User: What surface does this minibinder cover on its target, shikimate kinase from an Actinomycetes bacterium?

Target: MSASSSLVLVGLMGAGKSSVAAELANKASLRHLDTDRMIEASTGASVADLFAAEGEEAFRSLEFVALKEALASKERVVISTGGGIVTHDDARLLLEEHAPVVFLDVSVPVALERIGENAHERPLLGEDPFFSLTVLDRHRRLFYERVADLTMNVDEKSVEEIADQILERVGSSS

Starting binder: MSLEEKLEFLQGFEGFAEEYLEMLERKMAEGSPKFSEEELEKEYEGAQVALRLVRKNMKKVREAMEAEQ

Predicted structure:
Amino acid sequence: MSASSSLVLVGLMGAGKSSVAAELANKASLRHLDTDRMIEASTGASVADLFAAEGEEAFRSLEFVALKEALASKERVVISTGGGIVTHDDARLLLEEHAPVVFLDVSVPVALERIGENAHERPLLGEDPFFSLTVLDRHRRLFYERVADLTMNVDEKSVEEIADQILERVGSSS
Amino acid sequence: MSLEEKLEFLQGFEGFAEEYLEMLERKMAEGSPKFSEEELEKEYEGAQVALRLVRKNMKKVREAMEAEQ
């Protein structure tokens, strides 16, 4: 794996992608780009409102475009992605061709704890967040594993520990 | 962050959204052994919505820049 390319984090919601990306970016002196924030900046609307008003296909299109723009950055960046990015066929192909992609592997119970009380407000979780998250995990796990160059279990690790281990394994320099 | 920096970001995003639409148009015109016509049509409709949303926001940013004058 090469340390010269931008780092991409994938994984289930609640895995800590944005927090770990921010810590990685700080330690490596890189910018952090979050695809959900890029989508919100590009449309002027929240991810939740976009998903509800325009539907999943439009939202996945925005995710793909955000990923392409992030990867086209002239600087090396750390990219945190939404949990559903791997369900988009062209995004999945783009990630498979990129290195390094890091899968933050979280168990459903830990992910739910990290999401917290507002889990019911997430577009895909609804009234039974544990069941919904379990279904998402089962449907997406193979895709996360296929795109990843490195899998990092995050259940019992701090954000700083995860960031340190990622940097050690992929070797990051700015 | 200046409104000019926001517009530059949006112009880049718009460009990639346009490229994605063009890619989907090529897939639909050439046919794809891996994707049904219905699947491609749904993706295309979603991509059209995405581009429209970005352009609508760009219009708001341009209007804000004019108001700042």

Expert: It covers a mostly helical surface, where the target's M38, L62, F64 and V65 offer nonpolar contact among acidic residues such as E54, E57, E69, D89 and D90. Two binder helices and their connecting loop lie against it. All structures and binding effects here are model predictions, not measurements. Each mutant is compared with the template, the best design so far.

User: What does K34R do in the binder's loop?

Expert: Predicted binding is about the same. Neither lysine nor arginine holds a steady contact with the target, and the positive charge is preserved.

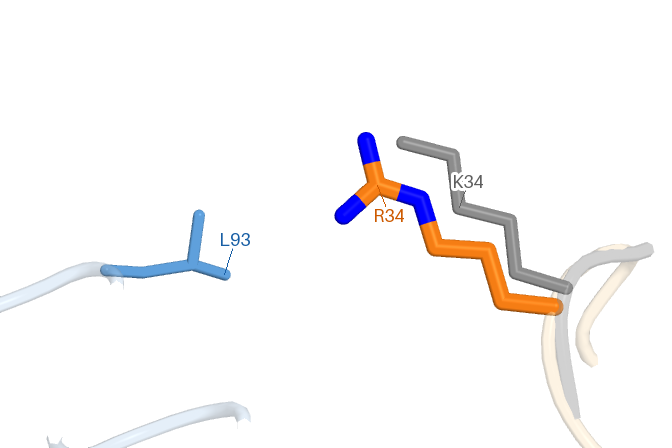
K34R near target L93, with the old side chain gray, the new one orange and target residues blue. In every panel, a dashed line is a polar contact in that particular model; the discussion ignores those that don't recur across predictions.

User: What about F16L in the first helix?

Expert: This mutant is predicted to bind about as well as the template. Phenylalanine rests against target K68, E69 and A72, and leucine keeps the first two, so the ring seems dispensable.

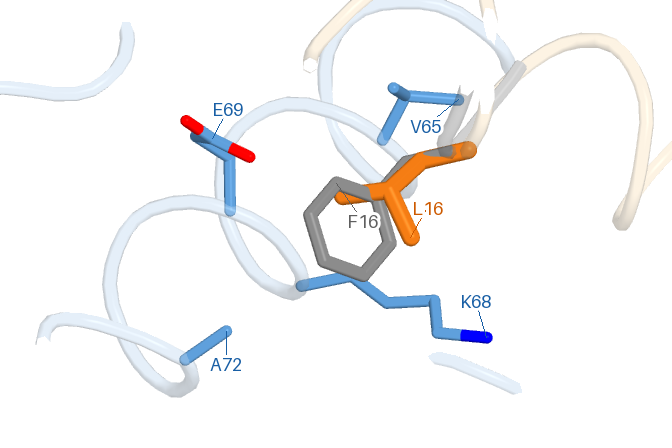
F16L with target K68, E69 and A72.

User: And L10V, in the same helix?

Expert: It is predicted to bind more tightly and becomes the template. Both side chains touch target S42, while binder F9 loses contact with target E69. The shorter valine may fit more comfortably, but the contacts do not explain the gain.

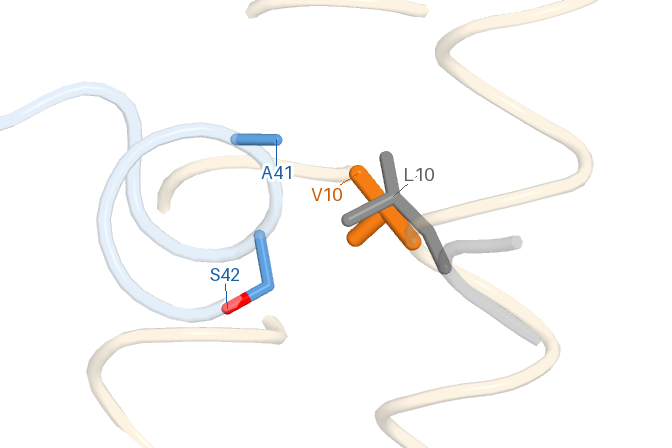
L10V beside target A41 and S42.

User: How does L24F fare?

Expert: The mutant is predicted to bind more weakly. Either residue only grazes target D90. Elsewhere, binder Y20 gains a hydrogen bond to D90 and binder F35 leaves target D89, so the ring may shift its neighbors while adding little itself.

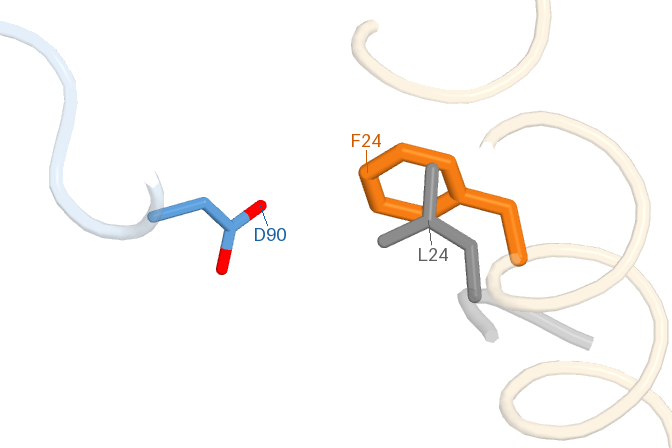
L24F near target D90.

User: What happens with E30N and V54I together?

Expert: Weaker binding is predicted. Binder position 30 has no steady target contact either way. Isoleucine in the second helix presses on target L62, which valine only brushes, and binder F13 loses L62. Competition for that surface is plausible, though neither mutation is isolated.

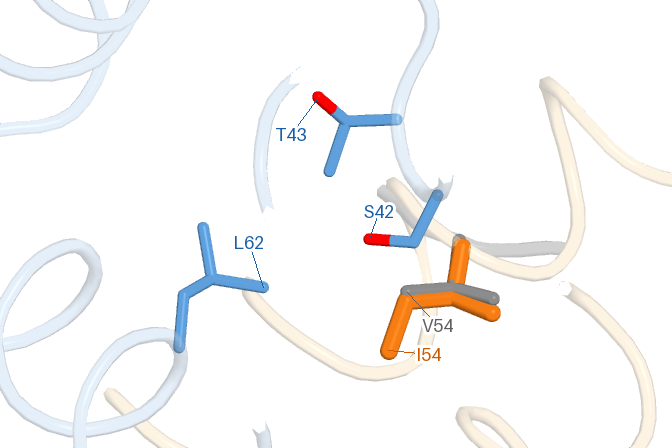
V54I with target S42, T43 and L62.

User: And F13Y with L24N?

Expert: This pair is predicted to bind more weakly. Binder F13 nestles among target S42, L62, V65, A66 and E69. Tyrosine adds a hydrogen bond to the L62 backbone but loses E69, and asparagine gives up the faint touch on target D90. Either mutation could be responsible.

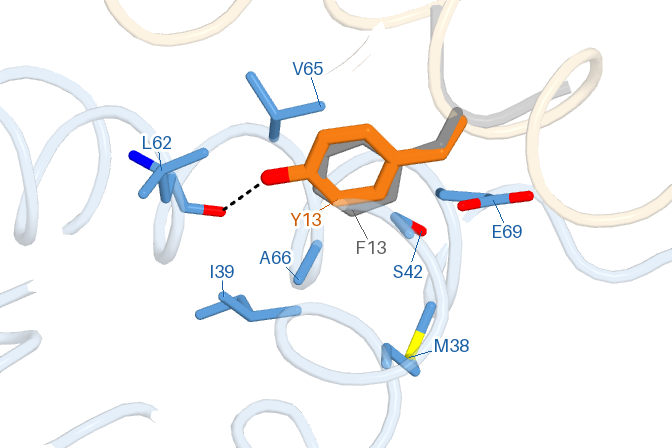
F13Y among target S42, L62, V65, A66 and E69.

User: What does F16R with V49F give?

Expert: Predicted binding is much weaker. Arginine loses target A72 but forms a salt bridge with target E69. Binder position 49, in the second helix, meets target E54 and A58 with either side chain. Since position 16 tolerates leucine, crowding at 49 is a reasonable suspect, but arginine is not cleared.

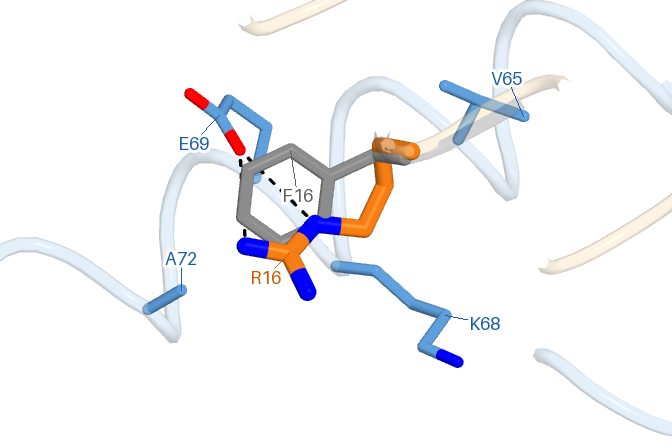
F16R with target K68, E69 and A72.

User: How about F13W with F35N?

Expert: The mutant is predicted to bind far more weakly. Tryptophan reaches target M38 and I39 and hydrogen bonds to E69, but binder V10 loses target S42, and binder A17 and Y20 lose target V65. The larger ring may wedge the helix away. Asparagine also trades the loop's packing on target D89 and L93 for a hydrogen bond to D89, so the cause is unresolved.

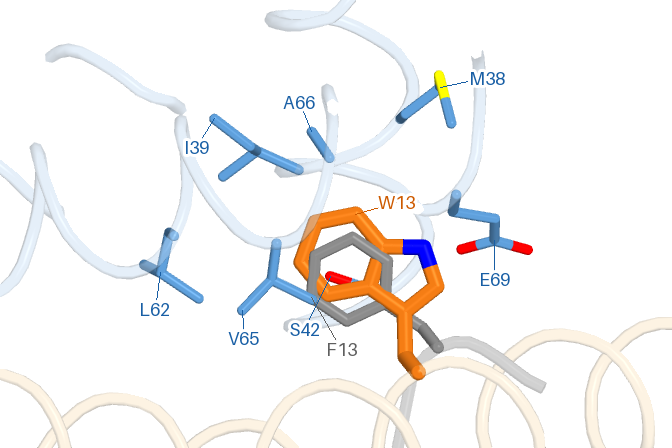
F13W among target M38, I39, L62, V65 and E69.

User: What is the effect of E19D?

Expert: Predicted binding hardly changes. This first-helix glutamate barely reaches target K68, so shortening it to aspartate, which makes no steady contact, apparently sacrifices little.

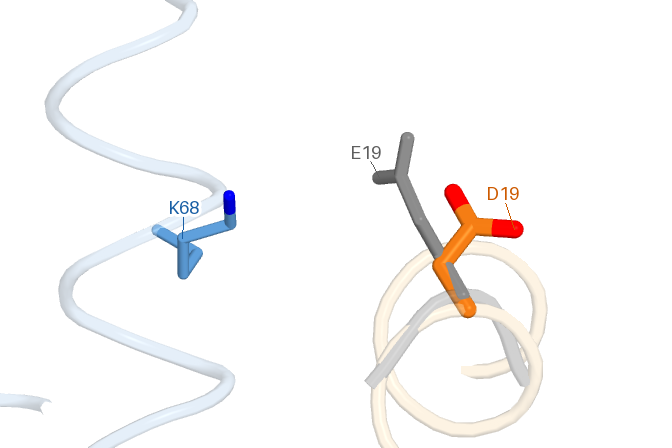
E19D near target K68.

User: And F13Y by itself?

Expert: It is predicted to bind much more weakly. Tyrosine keeps phenylalanine's contacts and adds hydrogen bonds, including one to the backbone of target L62. These may not repay the cost of removing a hydroxyl from water and fitting it into a largely nonpolar site. Why the drop is larger without L24N is unclear.

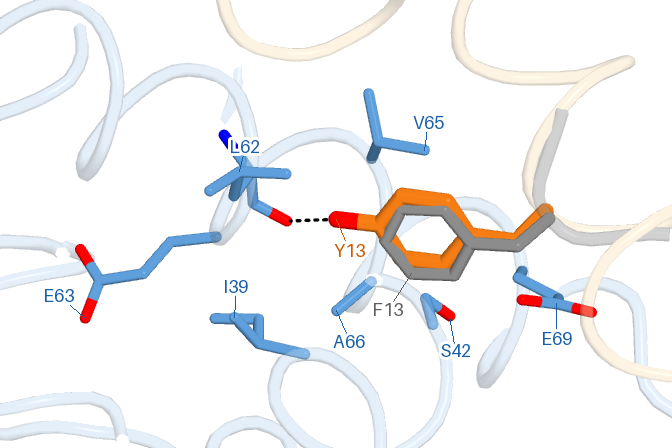
F13Y with target S42, L62, V65 and A66.

User: What about F16Y with Y20T?

Expert: The pair leaves predicted binding roughly level. Tyrosine at 16 preserves the old contacts. Binder Y20 lies across target S61, F64, V65 and H88, hydrogen bonding to H88, whereas threonine keeps only F64 and hydrogen bonds to target K68. That broad footprint seems replaceable, at least in this combination.

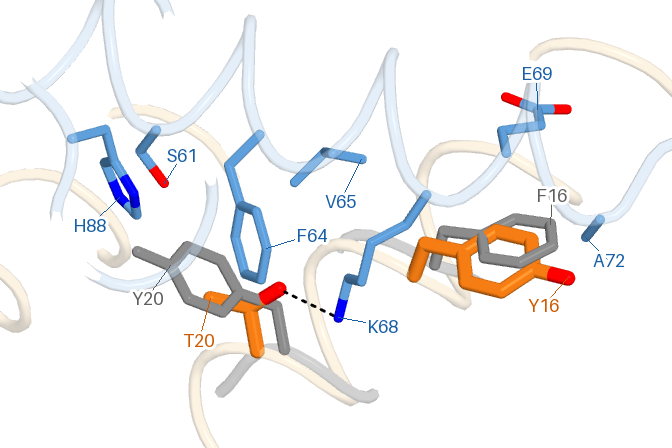
F16Y and Y20T with target F64, K68, E69 and H88.

User: How does F35Q with E43M fare?

Expert: This mutant is predicted to bind more tightly and becomes the template, retaining L10V. Binder E43, in the second helix, sits near the like charge of target D90. Methionine removes that pairing and lies against target E57. Glutamine exchanges the loop's packing on target D89 and L93 for a hydrogen bond to D90. Both plausibly suit this acidic patch, and neither can take sole credit.

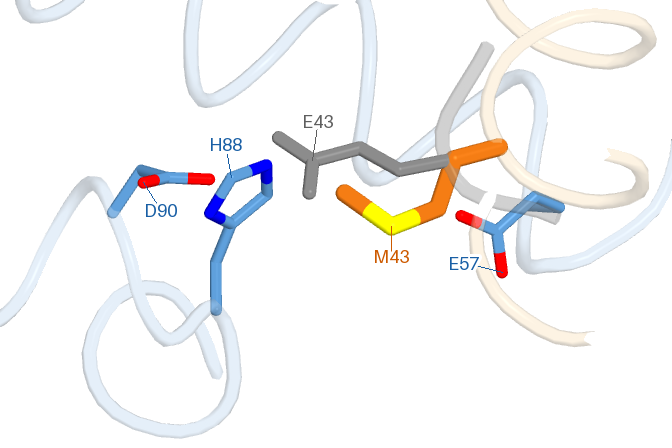
E43M with target E57, H88 and D90.

User: And M43Q with A47L?

Expert: Much weaker binding is predicted. Glutamine only skims target E57, where methionine sits firmly. Binder A47 makes a backbone hydrogen bond to target S61, while leucine lacks it and just brushes target L62 and V65. Its bulk may prevent a close approach, though the loss at 43 could also matter.

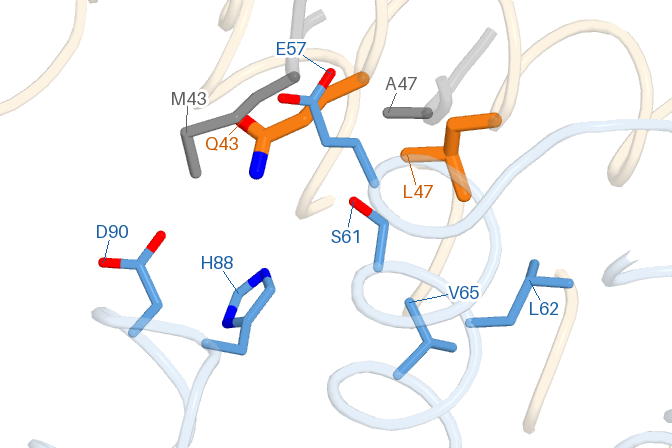
M43Q and A47L with target E57, S61, L62 and V65.

User: What does F9L do?

Expert: It is predicted to bind about as tightly as the template. Leucine keeps the ring's contacts with target M38, A41 and S42 and adds E69, while other contacts rearrange. An aliphatic side chain appears sufficient here.

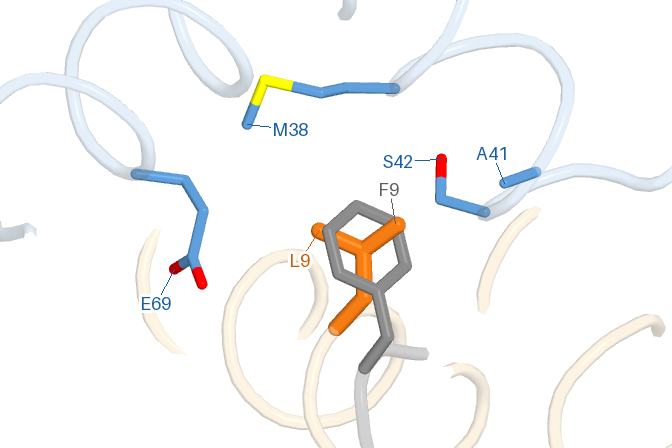
F9L with target M38, A41, S42 and E69.

User: And K60R in the second helix?

Expert: Predicted binding is essentially unchanged. Lysine has no steady target contact, and arginine hydrogen bonds to the backbone of target T43. At the interface edge, water may be an equally good partner.

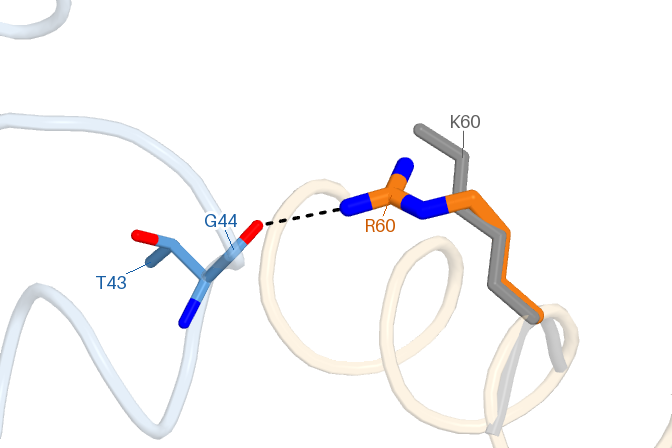
K60R near target T43 and G44.

User: What if F16H accompanies K60R?

Expert: The mutant is predicted to bind much like the template. Histidine loses target A72, keeps K68 and E69, and hydrogen bonds to E69, perhaps an even trade. Arginine only grazes target T43, suggesting its hydrogen bond is easily lost.

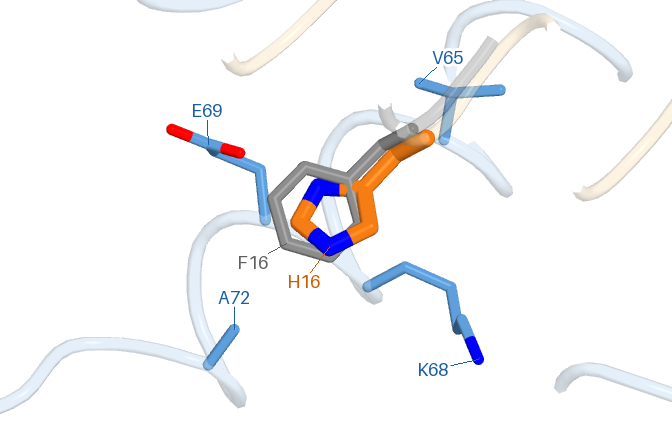
F16H with target K68, E69 and A72.

User: And F16H with K34R?

Expert: Predicted binding stays about level. Histidine makes the same trade. In this template binder K34 touches target L93, and arginine also reaches target D89, with no evident benefit.

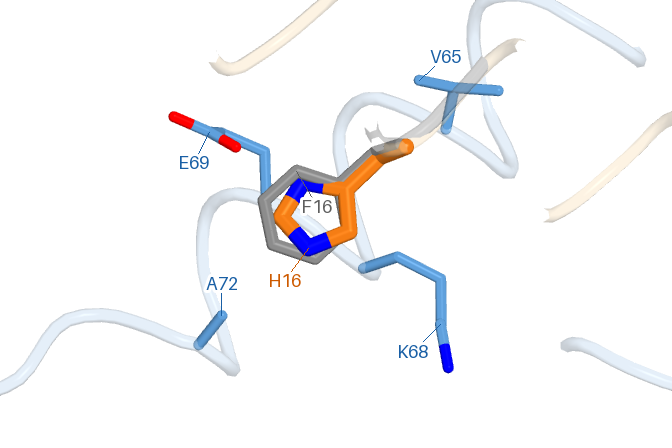
F16H beside target V65, K68, E69 and A72.

User: Which design is best overall?

Expert: The one carrying L10V, F35Q and E43M. It is predicted to bind much more tightly than the starting binder, with a confidently modelled interface.

Final binder: MSLEEKLEFVQGFEGFAEEYLEMLERKMAEGSPKQSEEELEKMYEGAQVALRLVRKNMKKVREAMEAEQ

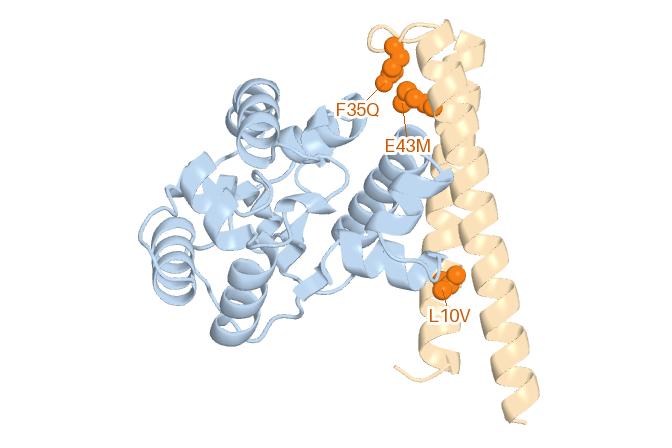
The final complex, with the target pale blue, the binder pale orange and side chains that differ from the start as orange spheres.

User: What does this target want from a binder?

Expert: The predictions favor phenylalanine at binder position 13, against target L62, V65 and A66, and valine over leucine at 10, beside target S42. Near the target's acidic E57 and D90, they favor uncharged methionine at 43 together with glutamine at 35.

Binder positions 9, 16 and 20 also carry the interface but look more forgiving: 9 accepts leucine, 16 accepts leucine or, in paired mutants, histidine or tyrosine, and 20 accepts threonine alongside Y16. Binder K27 keeps a salt bridge to target D90, and binder N57 hydrogen bonds to the backbone of target A41 and S42, though neither is varied.

The predictions disfavor tyrosine at binder position 13 and phenylalanine at 24. On evidence from paired mutations only, they also argue against tryptophan at 13, an acid at 43, and enlarging the binder's A47, V49 or V54. Close fit appears to matter more here than extra bulk or added hydrogen bonds.